The target is a GGDEF domain-containing protein from Comamonadaceae.

Target sequence: MLEMMRLEHARAQRSRQPLLLAQLDLDHFKVVNDTHGHAAGDVALQSFAQTVHGCVRGSDLLARWGGEEFLLLMANTHPADGMRLLERVRATVAATPVALPGGTQLSLTVSVGLAELAPGGGTAALLQRADTALYGAKRLGRNRVLLAH

Starting binder: EKKKDVIFYPSKDEDGIEEIKKILDSVFSKDFKLEHIGNNITIELKDELKNKEDFIILAIRLFEILRERERR

Computed backbone of the complex, before any changes:
């Protein structure tokens, strides 16, 4: 099934409109779990997902890929508009403490790598460019959004 | 080996949700969990989605189906 979908994707690629991929990692999420326990980590993940959902359109697709790793797909979105959306997510997350059970407030930030799927481009290259941008965001001090080339 | 927890946050459209379920059933053996959390739909996927590239291809197919429904 997935192999047939790969073939259909490659064949249709030439007429497809632009697609943006963002890779998002919660900064220092292991520290949250280590300090406050996994239940607090789960609350933090839910709060983050709610913030992203409040910023995206209904046609955008958010998915959690790993424990603290998220992917966001945006169709028919120019890179500049995607950057504005993701900066809004970043700023909102940074400005919105997570209320933990027991009343403790937890501060979170997120690092983001954003890439555009060019006409005729492959998904592997898209992933690598977004991942490279995310890595750069982390190296530059986290809590930031970088657009890949 | 490792379990993948993938949560989709698709459109609130109930018919769009059913189309997403059909796609997931066609790709997986109905071995997934679907939950509504506020305005979100959480879908736990299992082993057949082995890498992020396959996820992106699946996500692109979901976008196409949801867009086609909006045009109707």
């Amino acid at each position: 099934m997935l192999e047939m979908m790969r073939l259909e994707h490659a064949r249709a690629q030439r007429s497809r409109q632009p697609l943006l991929l963002a890779q998002l990692d919660l900064d220092h999420f292991k520290v949250v779990n280590d300090t406050h326990g996994h239940a607090a980590g789960d609350v933090a993940l839910q709060s983050f997902a709610q913030t992203v959902h409040g910023c995206v359109r209904g046609s955008d697709l958010l998915a959690r890929w790993g424990g603290e790793e998220f992917l966001l797909l945006m169709a028919n979105t120019h890179p500049a508009d995607g950057m504005r959306l993701l900066e809004r997510v970043r700023a909102t997350v940074a400005a919105t403490p997570v209320a933990l059970p027991g009343g403790t407030q937890l501060s979170l930030t997120v690092s983001v790598g954003l890439a555009e799927l060019a006409p005729g481009g492959g998904t592997a290259a898209l992933l690598q460019r977004a991942d490279t941008a995310l890595y750069g965001a982390k190296r530059l001090g986290r809590n930031r959004v970088l657009l890949a080339h | 080996e490792k379990k993948k927890d993938v949560i989709f946050y698709p459109s609130k459209d109930e018919d769009g949700i059913e189309e997403i379920k059909k796609i997931l059933d066609s790709v997986f053996s109905k071995d997934f969990k679907l939950e509504h959390i506020g305005n979100n739909i959480t879908i736990e996927l299992k082993d057949e989605l082995k890498n992020k590239e396959d996820f992106i291809i699946l996500a692109i197919r979901l976008f196409e189906i949801l867009r086609e429904r909006e045009r109707r």

All structures and binding outcomes here come from prediction, not measurement.

N40G/D54L: predicted binding holds steady versus the starting binder. Glycine gives up the hydrogen bond from Asn40, on the binder's third strand, to target His53. In the binder's second helix, Leu54 still touches target Leu2 but cannot keep the aspartate's salt bridge to target Arg6. A new salt bridge between binder Arg61 and target Glu8 may offset these losses. The starting binder remains the running best.

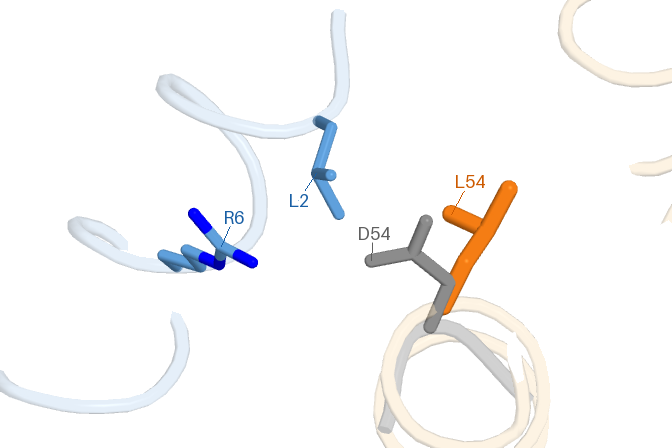
D54L is shown with the old side chain in gray, the new one in orange and target Leu2 and Arg6 in blue. Throughout, dashed lines are the polar contacts of just the one model drawn; some don't hold up in repeat predictions, and the text doesn't count them.

If I7L/E53D is introduced, binding is expected to stay about the same. Binder position 7, on the first strand, trades its backbone hydrogen bond with target Arg64 for contact with target Ala63. Binder Glu53 hydrogen-bonds to target Thr123 and rests against target Ala124, whereas the shorter aspartate only grazes them. The contacts do not explain why this costs so little, and neither edit is kept.

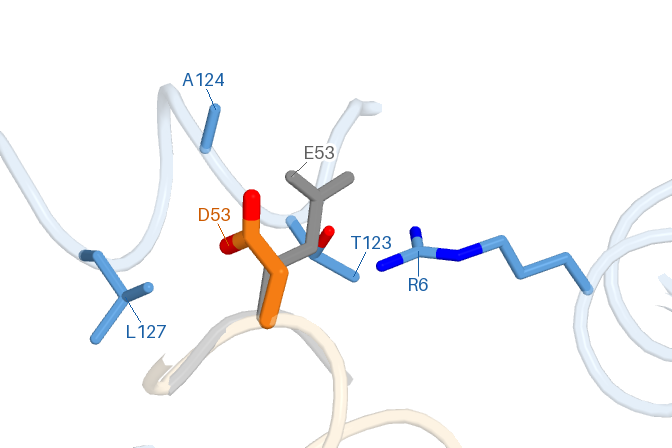
E53D is shown with target Arg6, Thr123, Ala124 and Leu127.

With D5S/E53K/F55Q/I57L, predicted binding goes down. This mutant has no reliable modelled placement, so only the old contacts offer clues. Binder Phe55 lies against target Ala63, Trp65 and Leu71, a nonpolar patch that glutamine would probably suit poorly. But the charge at binder position 53 is also reversed, and no single edit can be blamed.

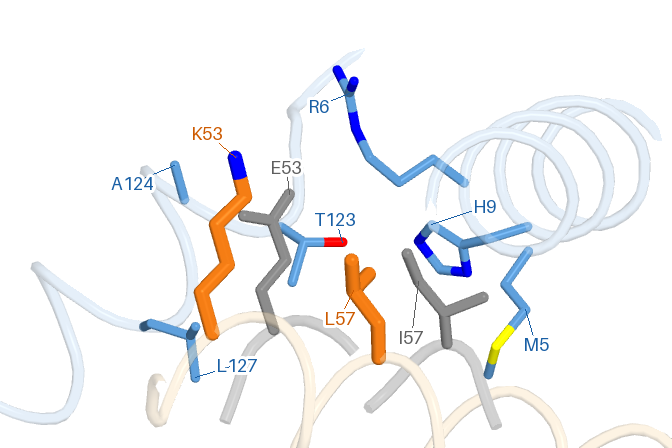
I57L/E53K is shown with target Met5, Arg6, His9, Thr123, Ala124 and Leu127.

The K52E/D54L mutant is one to drop, as it is predicted to bind worse. Its placement is also too uncertain to read. In the running best, binder Lys52 and Asp54 form salt bridges with target Glu69 and Arg6, respectively. Since D54L was tolerated earlier, the likelier culprit is a negative charge placed beside target Glu69.

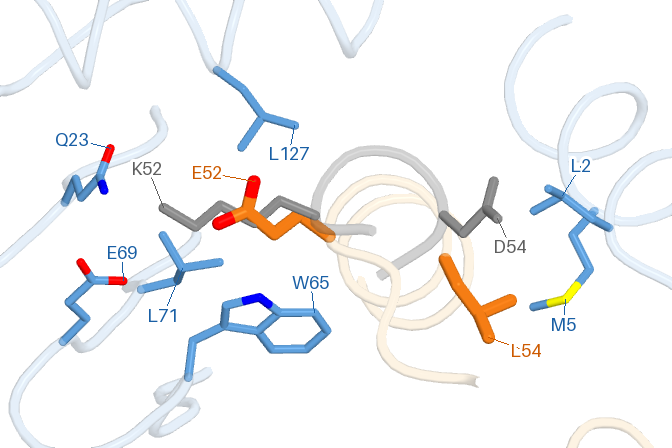
K52E/D54L is shown with target Leu2, Trp65, Glu69 and Leu127.

D5N: predicted binding improves greatly over the running best. Binder Asp5 only skims the target, but the neutral asparagine settles against target Trp65 and hydrogen-bonds to the backbone of target Gly66, as does the backbone of binder Lys4. The strand pairing shifts too, with binder Phe8 replacing Tyr9 as the backbone partner of target Leu62. An amide can donate a hydrogen bond where a carboxylate cannot, which may secure this end of the strand. D5N is carried forward.

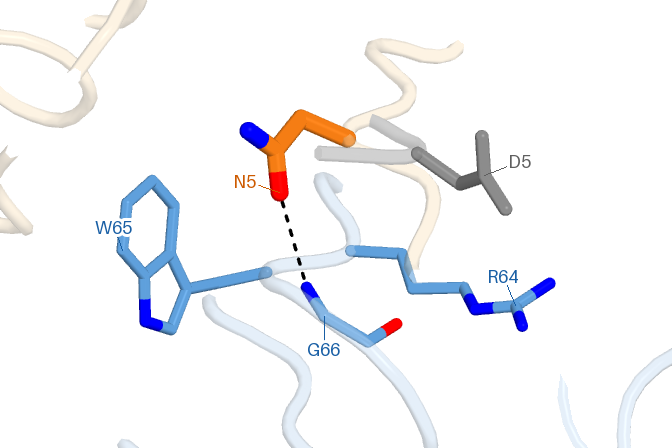
D5N is shown with target Arg64, Trp65 and Gly66.

If F8I/Y9L/K52L/E53Q is introduced, binding is expected to weaken sharply. Binder Leu52 retains contact with target Trp65 and Leu127 but forfeits the lysine's hydrogen bond to target Gln23 and salt bridges to target Glu69 and Asp131. Binder Ile8 keeps the strand pairing yet no longer reaches target His53. Removing a positive charge from an acidic site plausibly hurts, though this mutant does not isolate it.

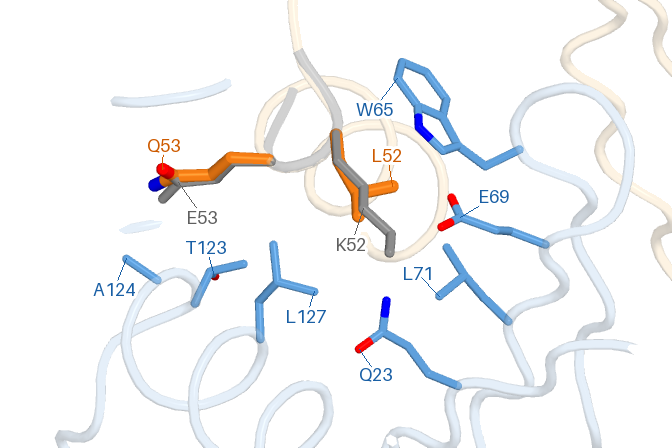
K52L/E53Q is shown with target Gln23, Trp65, Glu69, Ala124 and Leu127.

What happens with D54T/F55W is that predicted binding falls steeply. Binder Thr54 cannot form the salt bridge to target Arg6. Binder Trp55 covers much the same patch as phenylalanine, but the first strand's end loses its hydrogen bonding to target Gly66, and binder Glu64 sits near the like charge of target Glu8. The larger ring may be nudging the binder out of position.

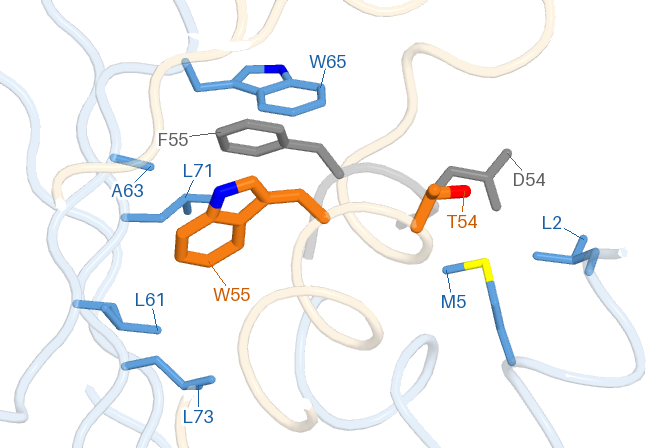
F55W/D54T is shown with target Leu2, Met5, Ala63, Trp65 and Leu71.

The N40T mutant is discarded, with weaker predicted binding. Threonine makes firmer contact with target His53 than binder Asn40 now does, but binder Lys4 and Asn5 lose their hydrogen bonds to target Gly66. A local gain can apparently be outweighed by losses elsewhere.

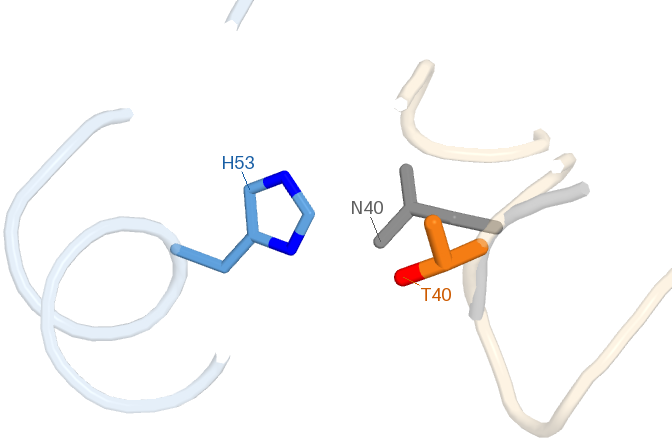
N40T is shown with target His53.

E53D: predicted binding deteriorates markedly versus the running best. Binder Glu53 hydrogen-bonds to the backbone of target Ala124, while aspartate, with the same charge but one methylene less, scarcely reaches that residue. The bond from binder Asn5 to target Gly66 and the salt bridge from binder Glu64 to target Arg16 also disappear. In this setting, reach seems to matter.

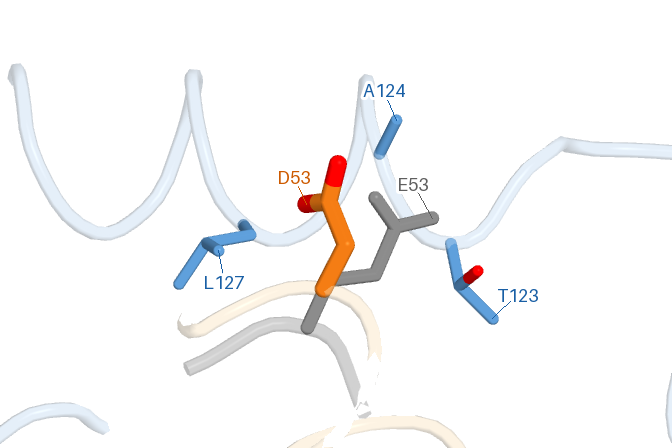
E53D is shown with target Thr123, Ala124 and Leu127.

If I56L/R67N is introduced, binding is expected to improve. Both edits lie in the binder's second helix. Leucine at 56 keeps contact with target Leu127 and exchanges target Leu71 and Thr123 for Leu21. At 67, an arginine leaning on target Ala75 becomes an asparagine that hydrogen-bonds to the backbone of target Ser59. A better nonpolar fit, the new bond or both could be responsible, and the pair joins D5N in the running best.

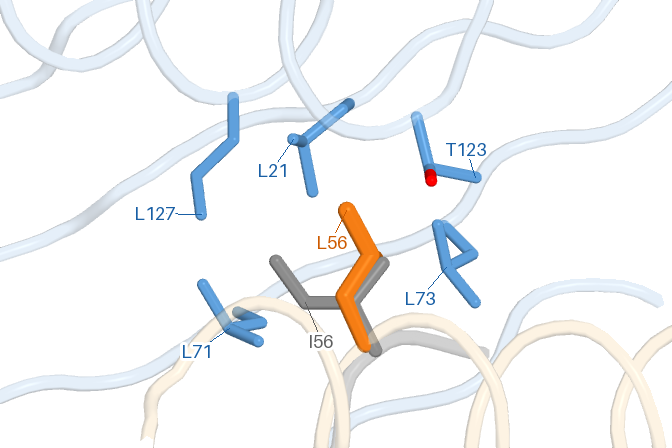
I56L is shown with target Leu21, Leu71, Leu73, Thr123 and Leu127.

With F8L/L56F/A59L/L66V, predicted binding goes far down. The bulkier binder Phe56 and Leu59 touch more of the target's nonpolar surface, including Leu73. However, binder position 8 loses its backbone pairing with target Leu62, position 66 leaves target Ser59, and the hydrogen bonds to target Gly66 vanish. Extra hydrophobic contact seems a poor substitute for a well-seated strand.

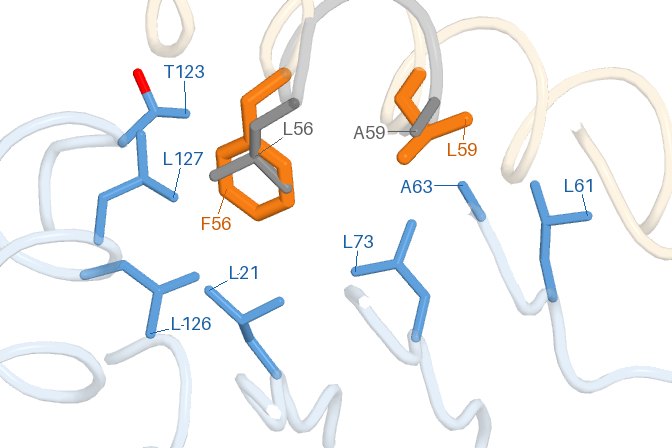
L56F/A59L is shown with target Leu21, Leu61, Ala63, Leu73, Leu126 and Leu127.

The K4R/I7T/N51D/I60L mutant is dropped, as it is predicted to bind far worse. Binder Leu60 adds contact with target His9 and Leu19, but binder residues 4 and 5 let go of target Gly66. Binder Thr7 and Tyr9 now pair with the backbones of target Arg64 and Leu62. The strand has slipped back to its starting alignment, which may undo the benefit of D5N.

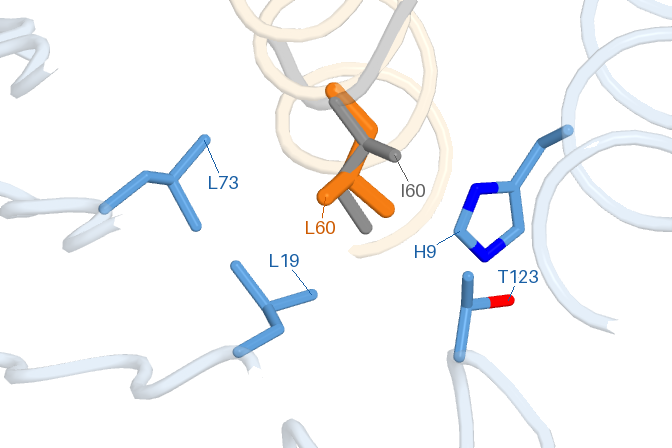
I60L is shown with target His9, Leu19, Leu73 and Thr123.

E53D, now in the presence of I56L/R67N: predicted binding deteriorates severely versus the running best. Aspartate preserves the glutamate's hydrogen bond to target Thr123 but loses both the packing and the backbone bond at target Ala124. Holding the threonine alone appears insufficient here.

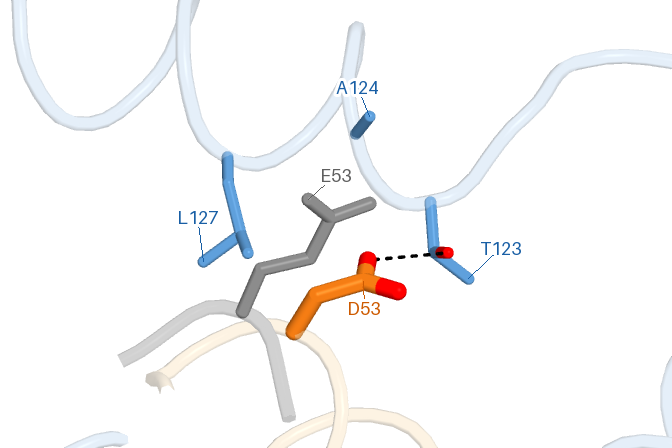
E53D is shown beside target Thr123, Ala124 and Leu127.

If V6I/F63M is introduced, binding is expected to weaken greatly. Binder Ile6 maintains the valine's backbone bond with target Arg64, although the nearby bonds to target Gly66 are lost. Binder Phe63 nestles among target Leu19, Leu61, Leu73, Met74 and Ala75, and methionine reaches all of these except Met74. A flexible chain may fill this site less well than a flat ring, but the strand edit could equally be at fault.

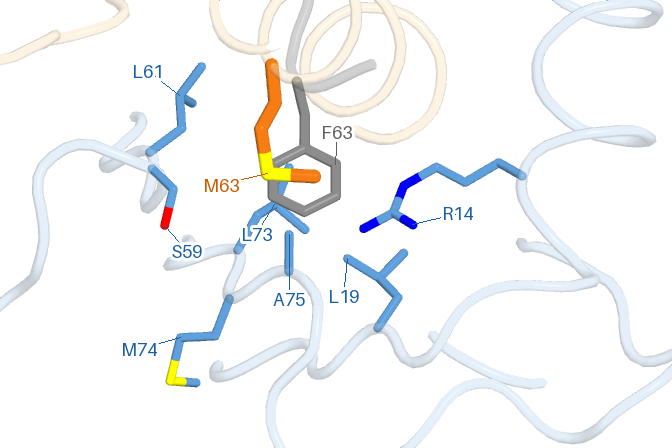
F63M is shown with target Leu19, Leu61, Leu73, Met74 and Ala75.

What happens with N40Y is that predicted binding stays put. The tyrosine lies against target His53, which binder Asn40 only brushes. As with threonine, touching this histidine is not enough to bring a gain, and the running best is unchanged.

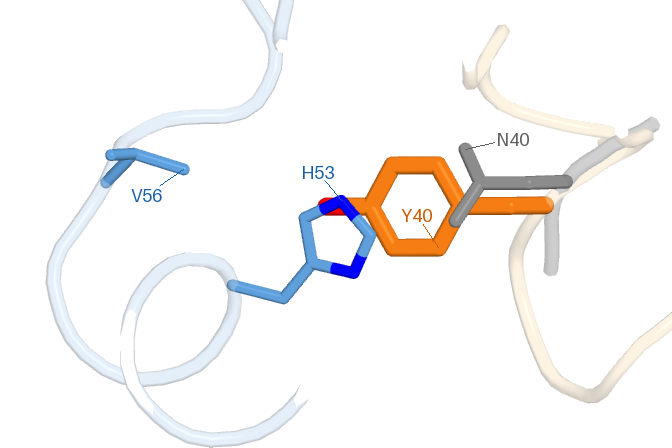
N40Y is shown with target His53 and Val56.

The N40Y/I41L/L49F/N51D mutant is a keeper, predicted to bind better. Binder Tyr40 again meets target His53, while position 41 makes no lasting target contact before or after. In a binder loop, Phe49 replaces leucine against target Trp65, and position 51 stays at that tryptophan's fringe. Since N40Y alone was neutral, aromatic packing by Phe49 is an attractive explanation, though it is not tested separately. All four edits enter the running best.

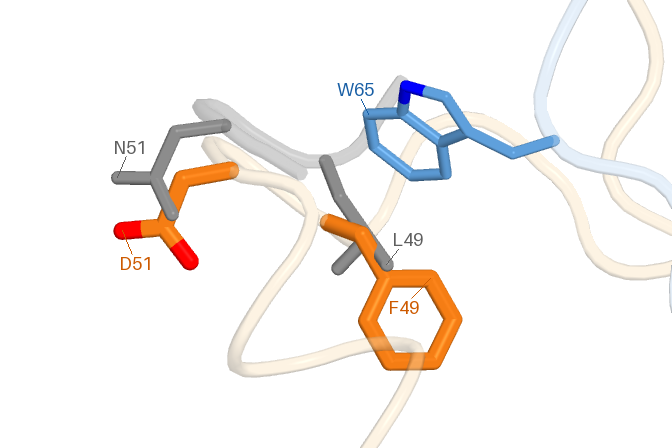
L49F/N51D is shown with target Trp65.

E53D, on this updated binder: predicted binding holds steady versus the running best. This time aspartate keeps the hydrogen bonds to target Thr123 and the Ala124 backbone, along with contact to target Leu127. That may be why an edit that was twice costly is tolerated, and it shows how an outcome can depend on the rest of the binder. With nothing gained, glutamate stays.

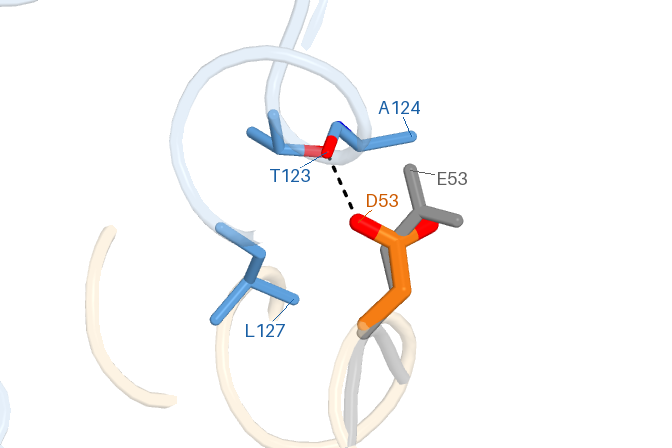
E53D is shown next to target Thr123, Ala124 and Leu127.

The best design overall carries D5N/N40Y/I41L/L49F/N51D/I56L/R67N. It is predicted to bind far better than the starting binder, and its interface is modelled with confidence.

Final binder: EKKKNVIFYPSKDEDGIEEIKKILDSVFSKDFKLEHIGNYLTIELKDEFKDKEDFLILAIRLFEILNERERR

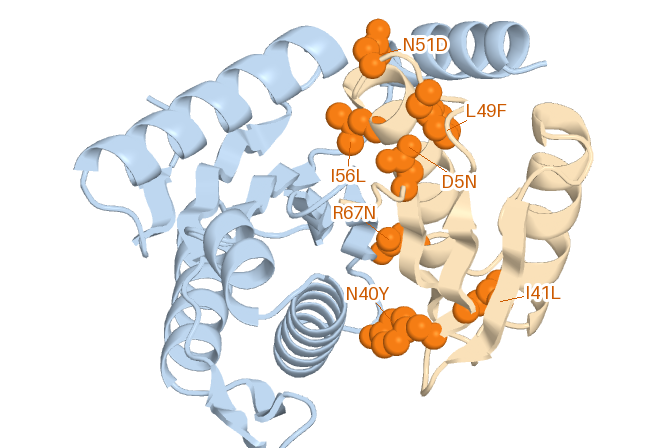
The final complex is shown with the target in pale blue, the binder in pale orange and the side chains that differ from the start as orange spheres.

The predictions favor a binder that pairs a strand with this target and lays a helix across its nonpolar surface. The backbones of binder residues 4, 6 and 8 should meet target Gly66, Arg64 and Leu62, supported by asparagine at binder position 5, the only edit to bring a gain on its own. Aromatic residues at binder positions 8 and 40 sit against target His53, and another at 49 against target Trp65, though their separate benefits are unproven.

Along the helix, the favored binder has phenylalanine at 55 and 63 and a medium-sized leucine at 56. Polar side chains surround them: binder Lys52, Asp54 and Glu64 complement target Glu69, Arg6 and Arg16, and binder Asn67 bonds to the backbone of target Ser59. Glutamate is the safer choice at binder position 53, facing target Thr123 and Ala124, because aspartate is tolerated only in some settings.

The predictions argue against removing the positive charge at binder position 52, enlarging the helix's nonpolar side chains or replacing its phenylalanines, although those warnings come from combined edits. Above all, they advise against disturbing the hydrogen bonds to target Gly66, whose loss repeatedly accompanies weaker predicted binding even when new contacts form elsewhere.